# A nanobody against an SseB N-terminal domain protein

## The target and its site

The target is an SseB protein N-terminal domain-containing protein from Longimycelium tulufanense, and the sequence may cover just one domain.

Target sequence: MAAAAFARSRRSRTVEQFRRRAVLVIVSTDQRPLIYTARRRRWVIAYSTARLVHGTHRVAAMTGAVLLRRIPPTVGIVLDPGWPHQTILHRGRKPRRAAQPAPVRWAA

The site combines hydrophobic strand residues, including Y36, W43, I45, V78 and I88, with loops carrying R39, H54 to H57, and P81. The binder is a 125-residue nanobody.

Starting binder: DVQLVESGGGSVQAGGSLRLSCAASGKPISSYTMGWFRQAPGKEREGVAAGSSYTGSTYYADSVKGRFTVSLDNAENTVYLQMNSLKPEDTALYYCAAATDPRYVVIPAFLFDYWGQGTQVTVSS

This is the structural model for those sequences.
Amino acid sequence: MAAAAFARSRRSRTVEQFRRRAVLVIVSTDQRPLIYTARRRRWVIAYSTARLVHGTHRVAAMTGAVLLRRIPPTVGIVLDPGWPHQTILHRGRKPRRAAQPAPVRWAA
Amino acid sequence: DVQLVESGGGSVQAGGSLRLSCAASGKPISSYTMGWFRQAPGKEREGVAAGSSYTGSTYYADSVKGRFTVSLDNAENTVYLQMNSLKPEDTALYYCAAATDPRYVVIPAFLFDYWGQGTQVTVSS
């Protein structure tokens, strides 16, 4: 099976698991998910546990399902950024970083 | 697009100091959050410090607070990392990076689109 086919299958299962999961989302002072621009796309940042949150960011707990309802469908999610299990989640098809390689995990 | 070139790395004894520079060209650094990252052999890249001359805000990893200072010079379009009280565990390849949103100082590397080639810092005991 090609690595691309495996990655898509894993992403689908990850999104479904994400909906049921409690996560910590970086939020603005009014408790709205903070939207970042990077790689020509918009993103929110979420963490699976408090231990993984870098620095002193303001976070709010919610389920993945709630988060997905609160952000436009074109906004992606970076789960656990900077950790080996970092996961990129998004619902819609856009020109992905087609001019750049797919995200690569650094250091196991 | 902004291009970043680090300099100032080198070898130093534990307890010593070094000052890294990151010369930016193409765009003003005031348009970005500027960050410093490091990667030691066999370890994952980690955020060290970040700053925005737009907001005046800075952020430091806990492991470097009180020892490292980031500063931004808009006139020279250059970012600095002053590293004091260096320890052997600070040995790493240090990278300068730029994130396109200057309003929020964050250090996850995913948010940084532009990267320099790195400058080596070696701290001997």
């Amino acid at each position: 099976m090609a690595a691309a086919a495996f990655a898509r299958s894993r992403r689908s299962r990850t999104v479904e698991q994400f909906r049921r999961r409690a996560v910590l989302v970086i939020v603005s002072t009014d408790q709205r998910p903070l939207i970042y621009t990077a790689r020509r796309r918009r993103w929110v940042i979420a963490y699976s546990t408090a231990r993984l949150v870098h620095g002193t960011h303001r976070v709010a707990a919610m389920t993945g399902a709630v988060l997905l309802r609160r952000i436009p469908p074109t906004v992606g999610i970076v789960l656990d950024p900077g950790w080996p299990h970092q996961t990129i989640l998004h619902r819609g098809r856009k020109p992905r970083r087609a001019a750049q390689p797919a995200p690569v995990r650094w250091a196991a | 697009d902004v291009q970043l070139v680090e300099s100032g790395g080198g070898s130093v004894q534990a307890g010593g100091s070094l000052r890294l520079s990151c010369a930016a060209s193409g765009k003003p650094i005031s348009s970005y959050t500027m960050g410093w990252f490091r990667q030691a052999p066999g370890k994952e890249r980690e955020g060290v410090a970040a700053g925005s001359s737009y907001t005046g805000s800075t952020y430091y990893a806990d492991s470097v607070k009180g020892r490292f200072t980031v500063s931004l010079d808009n006139a020279e379009n250059t970012v600095y990392l002053q590293m004091n009280s260096l320890k052997p565990e600070d040995t790493a390849l240090y990278y300068c990076a730029a994130a396109t949103d200057p309003r929020y100082v964050v250090i996850p590397a995913f948010l940084f689109d532009y990267w320099g080639q790195g400058t080596q810092v070696t701290v001997s005991s």

Each chain is numbered sequentially, without an antibody numbering scheme. All structures and effects on binding described here are predicted by a model, and none is measured in a laboratory.

The binder's CDR3 loop supplies most initial contacts. Its F110 lies against target R39, W43, V78 and I88, and its L111 against target Y36, A38 and I45. Mutations always refer to the binder. Each candidate is built on and compared with the reference, the best design so far, beginning with the starting binder.

## V106I and F110V

With V106I and F110V, the model finds binding less likely. In the reference, binder V106 touches target H57, while F110 adds a backbone hydrogen bond to target R39 to its packing. The candidate cannot be placed reliably, so its contacts are unknown. Valine may be too small to replace the ring.

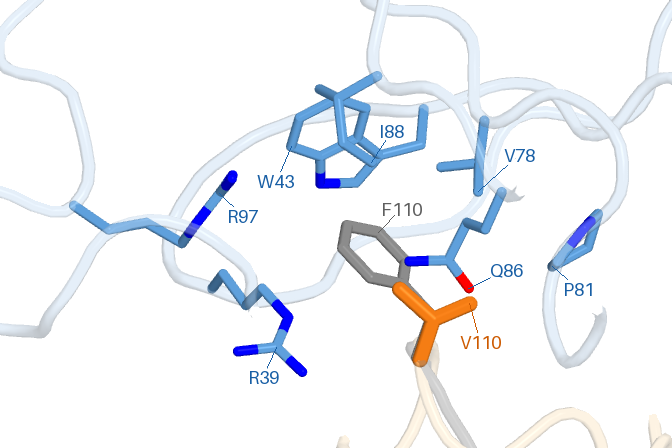
F110V overlaid on the reference pose, with the old side chain gray, the new one orange, and target residues such as R39, W43 and V78 blue. Here and below, any dashes link polar atoms that lie close in one sampled model; the text goes by what most predictions agree on, which may be fewer bonds.

## T100S

T100S leaves the predicted likelihood of binding about the same. Threonine and serine both only graze target T37 from CDR3, so the lost methyl group seems to contribute little. The reference stays.

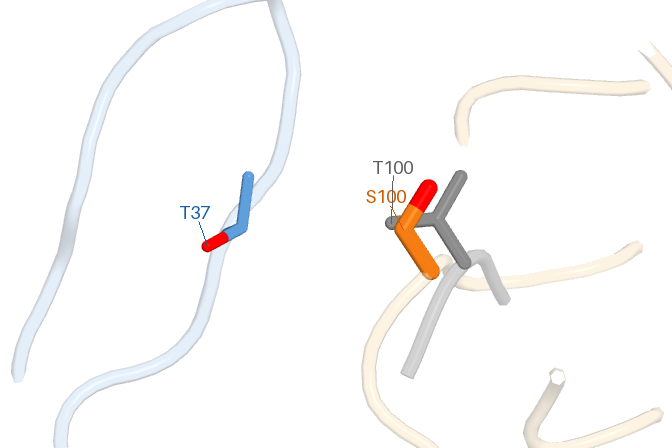
T100S beside target T37.

## V106I and F110L

The V106I and F110L candidate is less likely to bind, by the model, and has no dependable pose. Leucine is hydrophobic but lacks the flat face that phenylalanine offers target W43 and I88. That could matter, as could the extra bulk beside target H57.

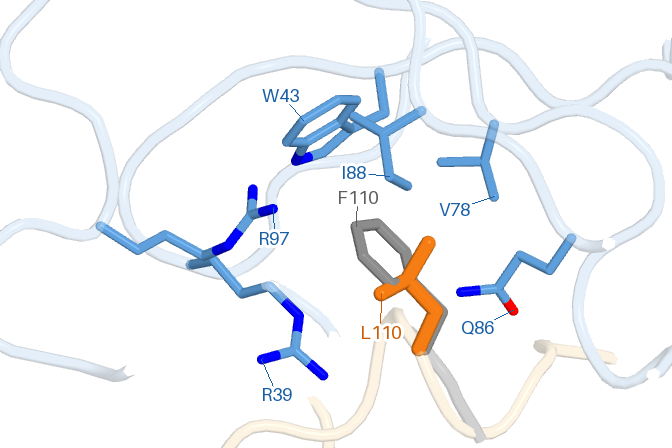
F110L overlaid on the reference pose, near target R39, W43 and I88.

## A109M and F110D

Combining A109M with F110D lowers the modelled chance of binding. Binder A109 only brushes target R39, and the new contacts are unresolved. Aspartate might in principle pair with that arginine, but burying its charge near target V78 and I88 is probably costly.

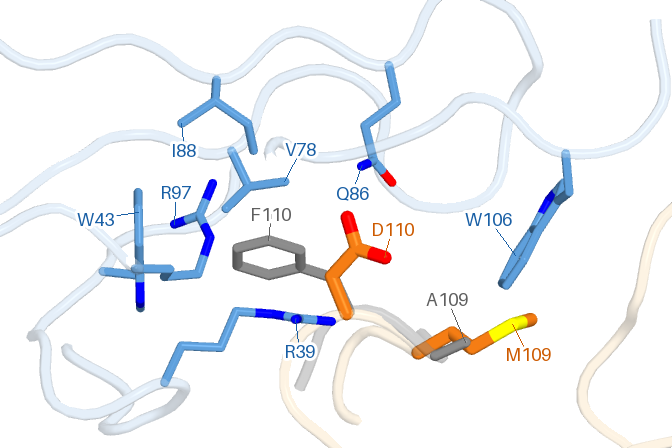
F110D and A109M overlaid on the reference pose, near target R39, W43 and V78.

## V106L and D113M

V106L with D113M is predicted to be less likely to bind. Binder D113, in CDR3, rests on target A38 and hydrogen-bonds to the backbone of target R39. Methionine's side chain cannot reproduce that bond, though without a reliable pose neither mutation can be singled out.

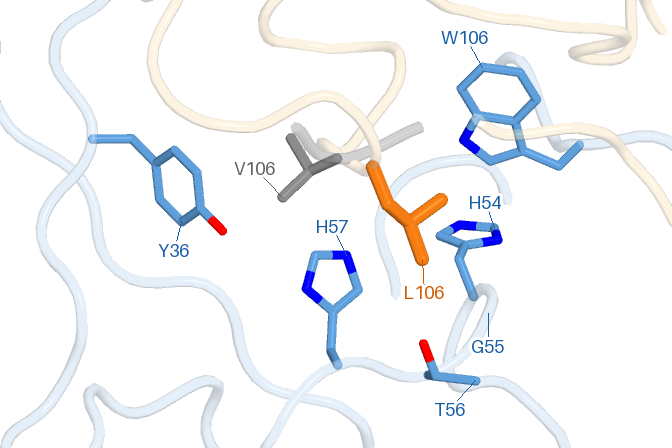
V106L near target Y36, G55 and H57.

## V106Q and D113Y

For V106Q plus D113Y, predicted binding becomes less likely and the placement uncertain. Glutamine brings a long polar group toward target H57, while tyrosine replaces a compact carboxylate beside target A38. Either may fit poorly.

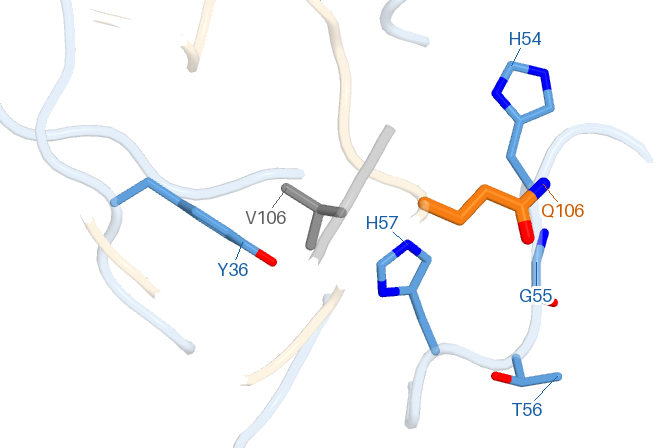
V106Q near target Y36, T56 and H57.

## F110Y and L111I

The model rates F110Y with L111I less likely to bind and settles on no pose. Both mutations are conservative: one adds a hydroxyl, and the other moves a branch point in the side chain facing target Y36, A38 and I45. This suggests that the patch is sensitive to shape.

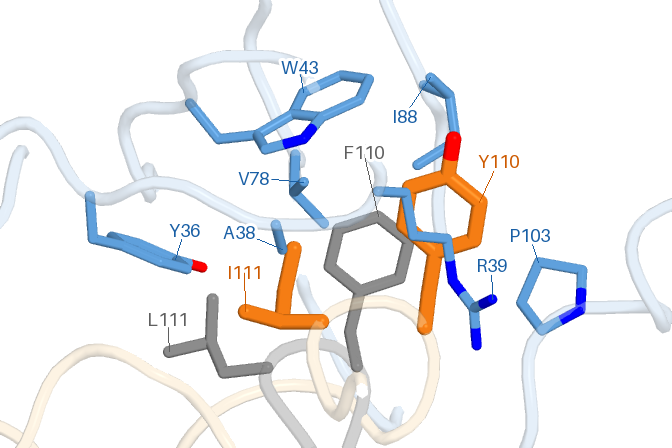
F110Y and L111I near target Y36, A38, R39 and W43.

## Y59L, L111W and D113L

Together, Y59L, L111W and D113L reduce the computed likelihood of binding. Binder Y59, in CDR2, lies on target G55 and hydrogen-bonds to its backbone. Both leucines remove hydrogen-bonding groups, and tryptophan may crowd target A38 and I45, but no trustworthy pose distinguishes these explanations.

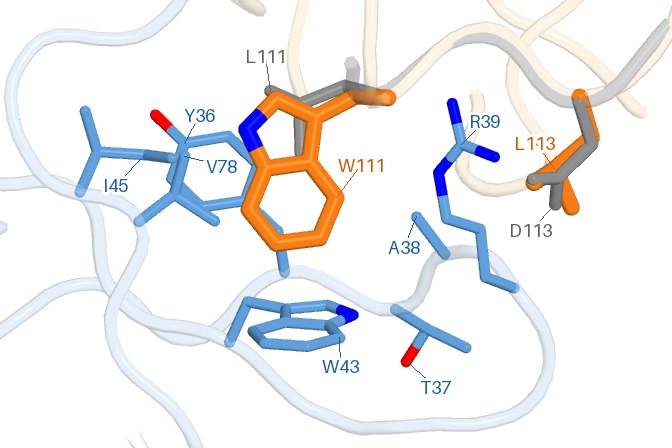
L111W and D113L overlaid on the reference pose, near target Y36, A38, R39 and I45.

## Y59N, V106T and D113L

A candidate carrying Y59N, V106T and D113L is less likely to bind, by the model, and its position is unclear. Threonine preserves valine's shape beside target H57. The larger chemical changes are the ring lost at target G55 and the carboxylate lost at target R39, with their effects unseparated.

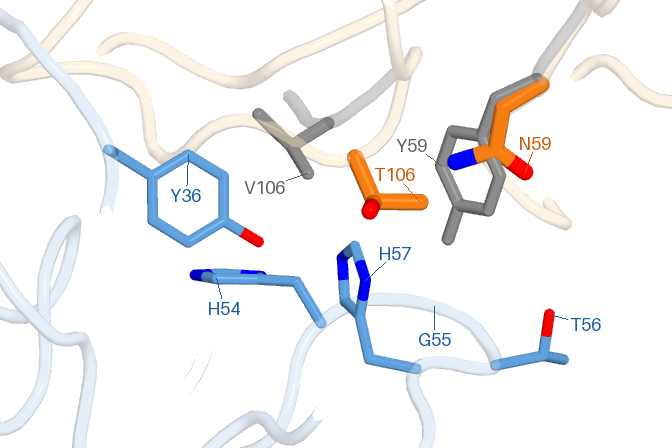
V106T and Y59N overlaid on the reference pose, near target G55, T56 and H57.

## Y59S

Y59S is about as likely to bind as the reference, by the model. Serine gives up the hydrogen bond and merely skims target H54 and G55. The pose shifts, and binder I107 meets target H54, perhaps compensating. Tyrosine appears dispensable here, but the mutation is not carried forward.

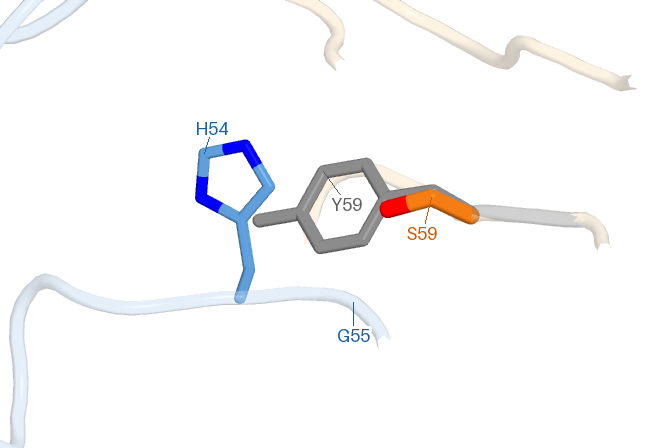
Y59S near target H54 and G55, with the old binder overlaid on the new pose.

## V106N and D113L

Binding is modelled as less likely after V106N and D113L, with no credible placement. Asparagine alters the contact with target H57, and leucine removes the side-chain bond to target R39. Losing binder D113 is a recurring suspect, though always alongside other mutations.

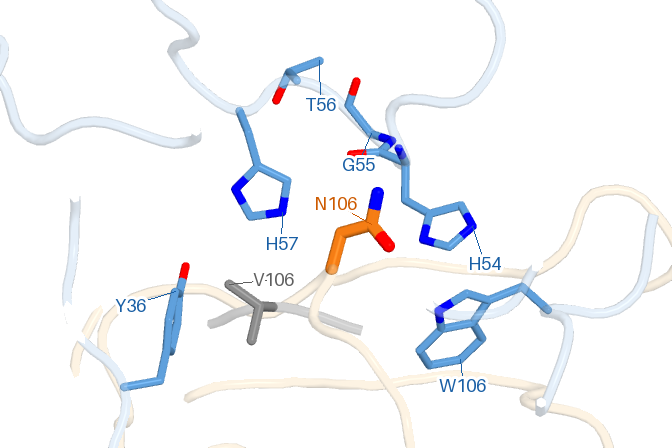
V106N near target Y36, G55 and H57.

## Y59F, L111S and F112Q

Y59F, L111S and F112Q yield a candidate that the model considers less likely to bind and cannot position. Binder F112 hardly reaches target R39, and Y59 has already proved replaceable. Suspicion therefore falls on serine, which would leave target Y36, A38 and I45 poorly covered.

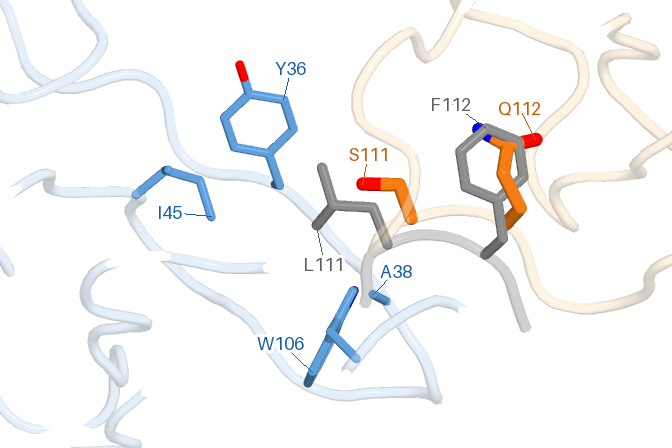
L111S and F112Q near target Y36, A38 and I45.

## F110W and L111E

The predicted chance of binding drops with F110W and L111E. No firm pose emerges. Tryptophan may overfill the space by target V78, while glutamate brings charge to the nonpolar surface of target A38 and I45.

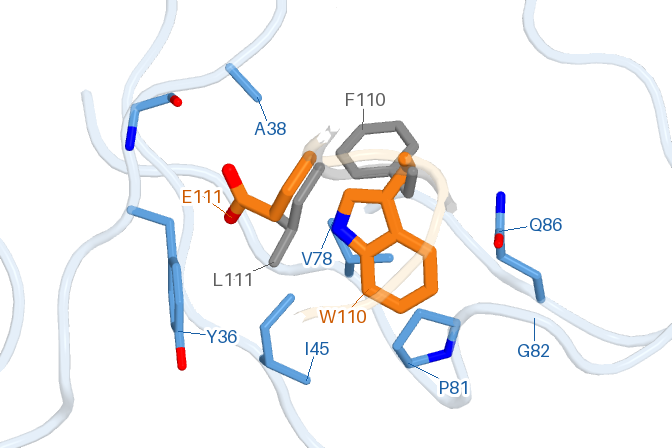
F110W and L111E overlaid on the reference pose, near target Y36, I45 and V78.

## T100S and F110D

T100S paired with F110D is less likely to bind, by the model, and lacks a reliable pose. Because T100S alone changes little, F110D is the probable cause. Proximity to target R39 apparently does not make up for losing the ring against target W43, V78 and I88.

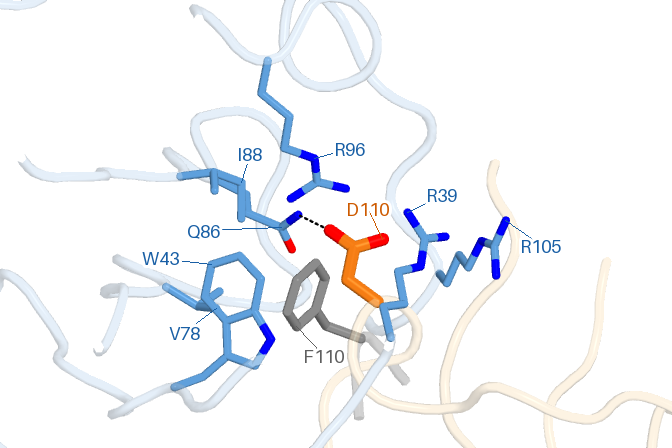
F110D near target R39, W43, V78 and I88.

## Y104H and V106P

With Y104H and V106P, the model finds binding more likely. Histidine preserves tyrosine's contacts with target L34 and Y36. Proline lies against target G55 and W106, and its backbone hydrogen-bonds to target H57. Binder A50 also reaches target W106, while binder Y59 loses its packing on target G55.

Proline restricts the backbone and may hold CDR3 in a useful shape, although the two mutations are not tested separately. This candidate becomes the reference.

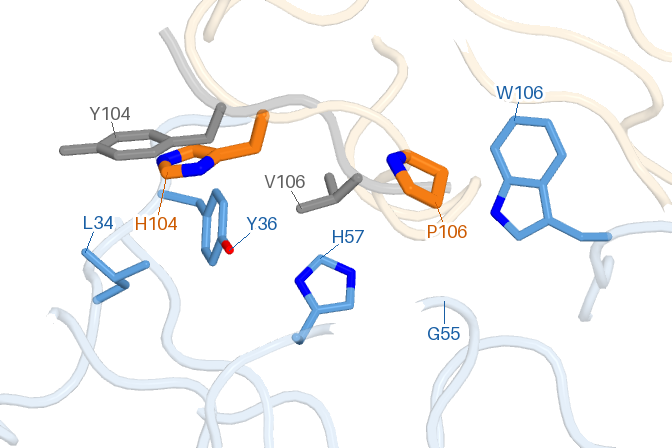
V106P and Y104H near target L34, Y36, G55, H57 and W106.

## P108I

P108I makes the design far more likely to bind, by the model. In the current reference, binder P108 touches target I45 and P81, and isoleucine keeps these partners. The pose shifts: binder P106 now packs against target Y36 and H57, and binder L111 regains target I45. The binder's framework loses contacts from F37 to target V104 and W106, and from E46 to target A107.

This single mutation earns the credit. Its branched hydrophobic side chain may fill the space better, or removing proline may let the loop settle. It is carried into the new reference.

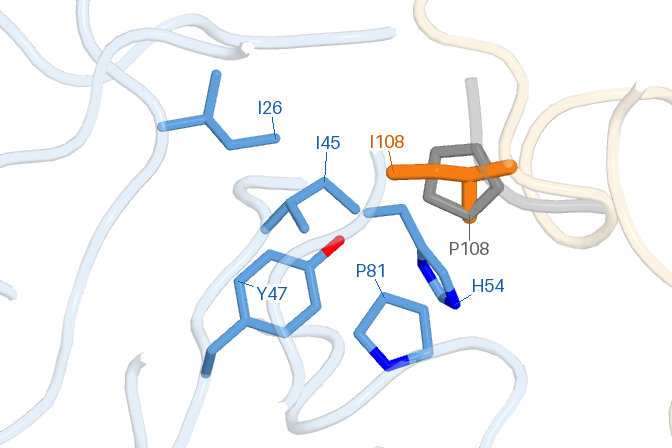
P108I near target I26, I45, Y47 and P81.

## V105I and F110E

V105I with F110E is far less likely to bind, by the model, which can no longer place the binder with confidence. Binder V105 has only marginal contact with target Y36. The likelier cause is glutamate replacing the ring among target W43, V78 and I88. The reference stays.

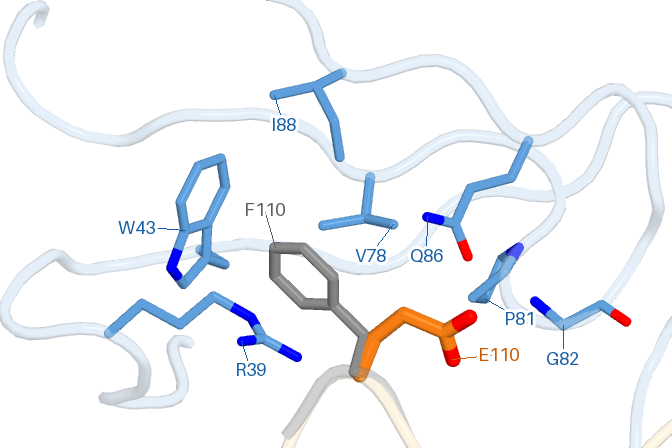
F110E overlaid on the reference pose, near target R39, W43, V78 and I88.

## Y59F, T100V and P106T

The modelled likelihood of binding rises greatly with Y59F, T100V and P106T. Where binder Y59 had come to graze target H57, phenylalanine lies along target G55, T56 and H57. Valine rests on target T37, where threonine had no steady contact. Binder T106 keeps proline's contact with target Y36 and hydrogen-bonds to target H57. Binder H104 recovers target L34 and Y36, and binder L111 recovers target A38.

Broader packing plus a polar bond plausibly explains the gain, but no mutation is isolated. Phenylalanine at 59 and threonine at 106 both appear in earlier unfavorable combinations, so their value may depend on their company. All three mutations are kept.

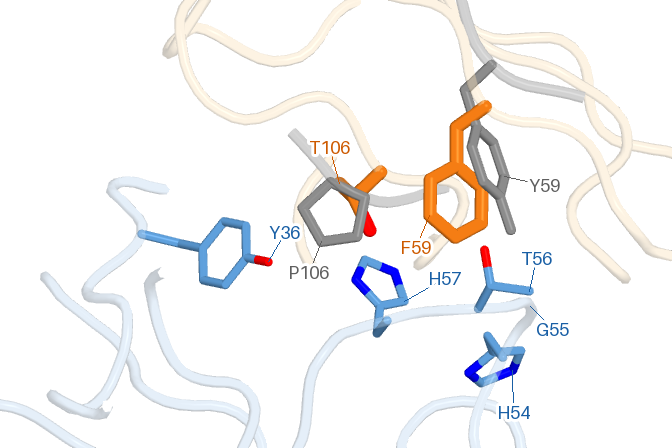
Y59F and P106T near target Y36, G55, T56 and H57.

## The resulting design

This last candidate is the best overall, carrying Y59F, T100V, Y104H, V106T and P108I relative to the start. By the model, it is far more likely to bind than the starting binder, and its interface is predicted with confidence.

Final binder: DVQLVESGGGSVQAGGSLRLSCAASGKPISSYTMGWFRQAPGKEREGVAAGSSYTGSTFYADSVKGRFTVSLDNAENTVYLQMNSLKPEDTALYYCAAAVDPRHVTIIAFLFDYWGQGTQVTVSS

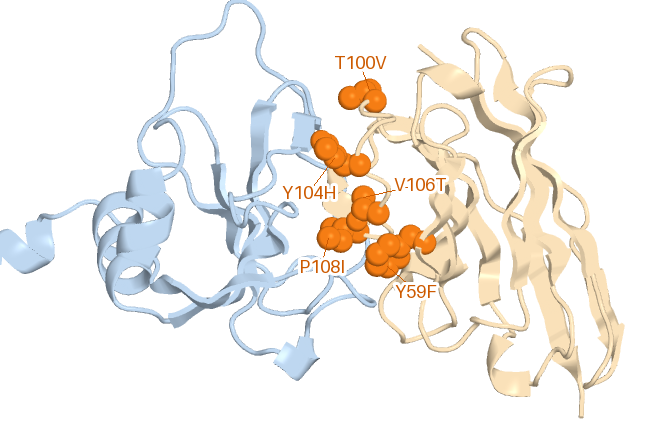
The final complex, with the target pale blue, the binder pale orange, and side chains that differ from the start as orange spheres.

## What this target wants from a binder

The predictions favor a hydrophobic CDR3 core: binder F110 against target R39, W43, V78 and I88, binder L111 against target Y36, A38, W43 and I45, and binder I108 against target I45 and P81. Binder D113 supplies a hydrogen bond to the target's R39 backbone.

Around this core, they favor a ring at binder 104 for target L34 and Y36, and a compact residue at binder 106 able to hydrogen-bond to target H57. Binder F59 covers target G55 to H57, and a small nonpolar residue at binder 100 meets target T37. In the binder's framework, R45 and W115 meet target W106, while E44 meets target P84 and A107.

The predictions argue against acidic residues at binder 110 and, more tentatively, any replacement of binder F110, L111 or D113. Every candidate altering one of these is modelled as less likely to bind, though each also carries another mutation.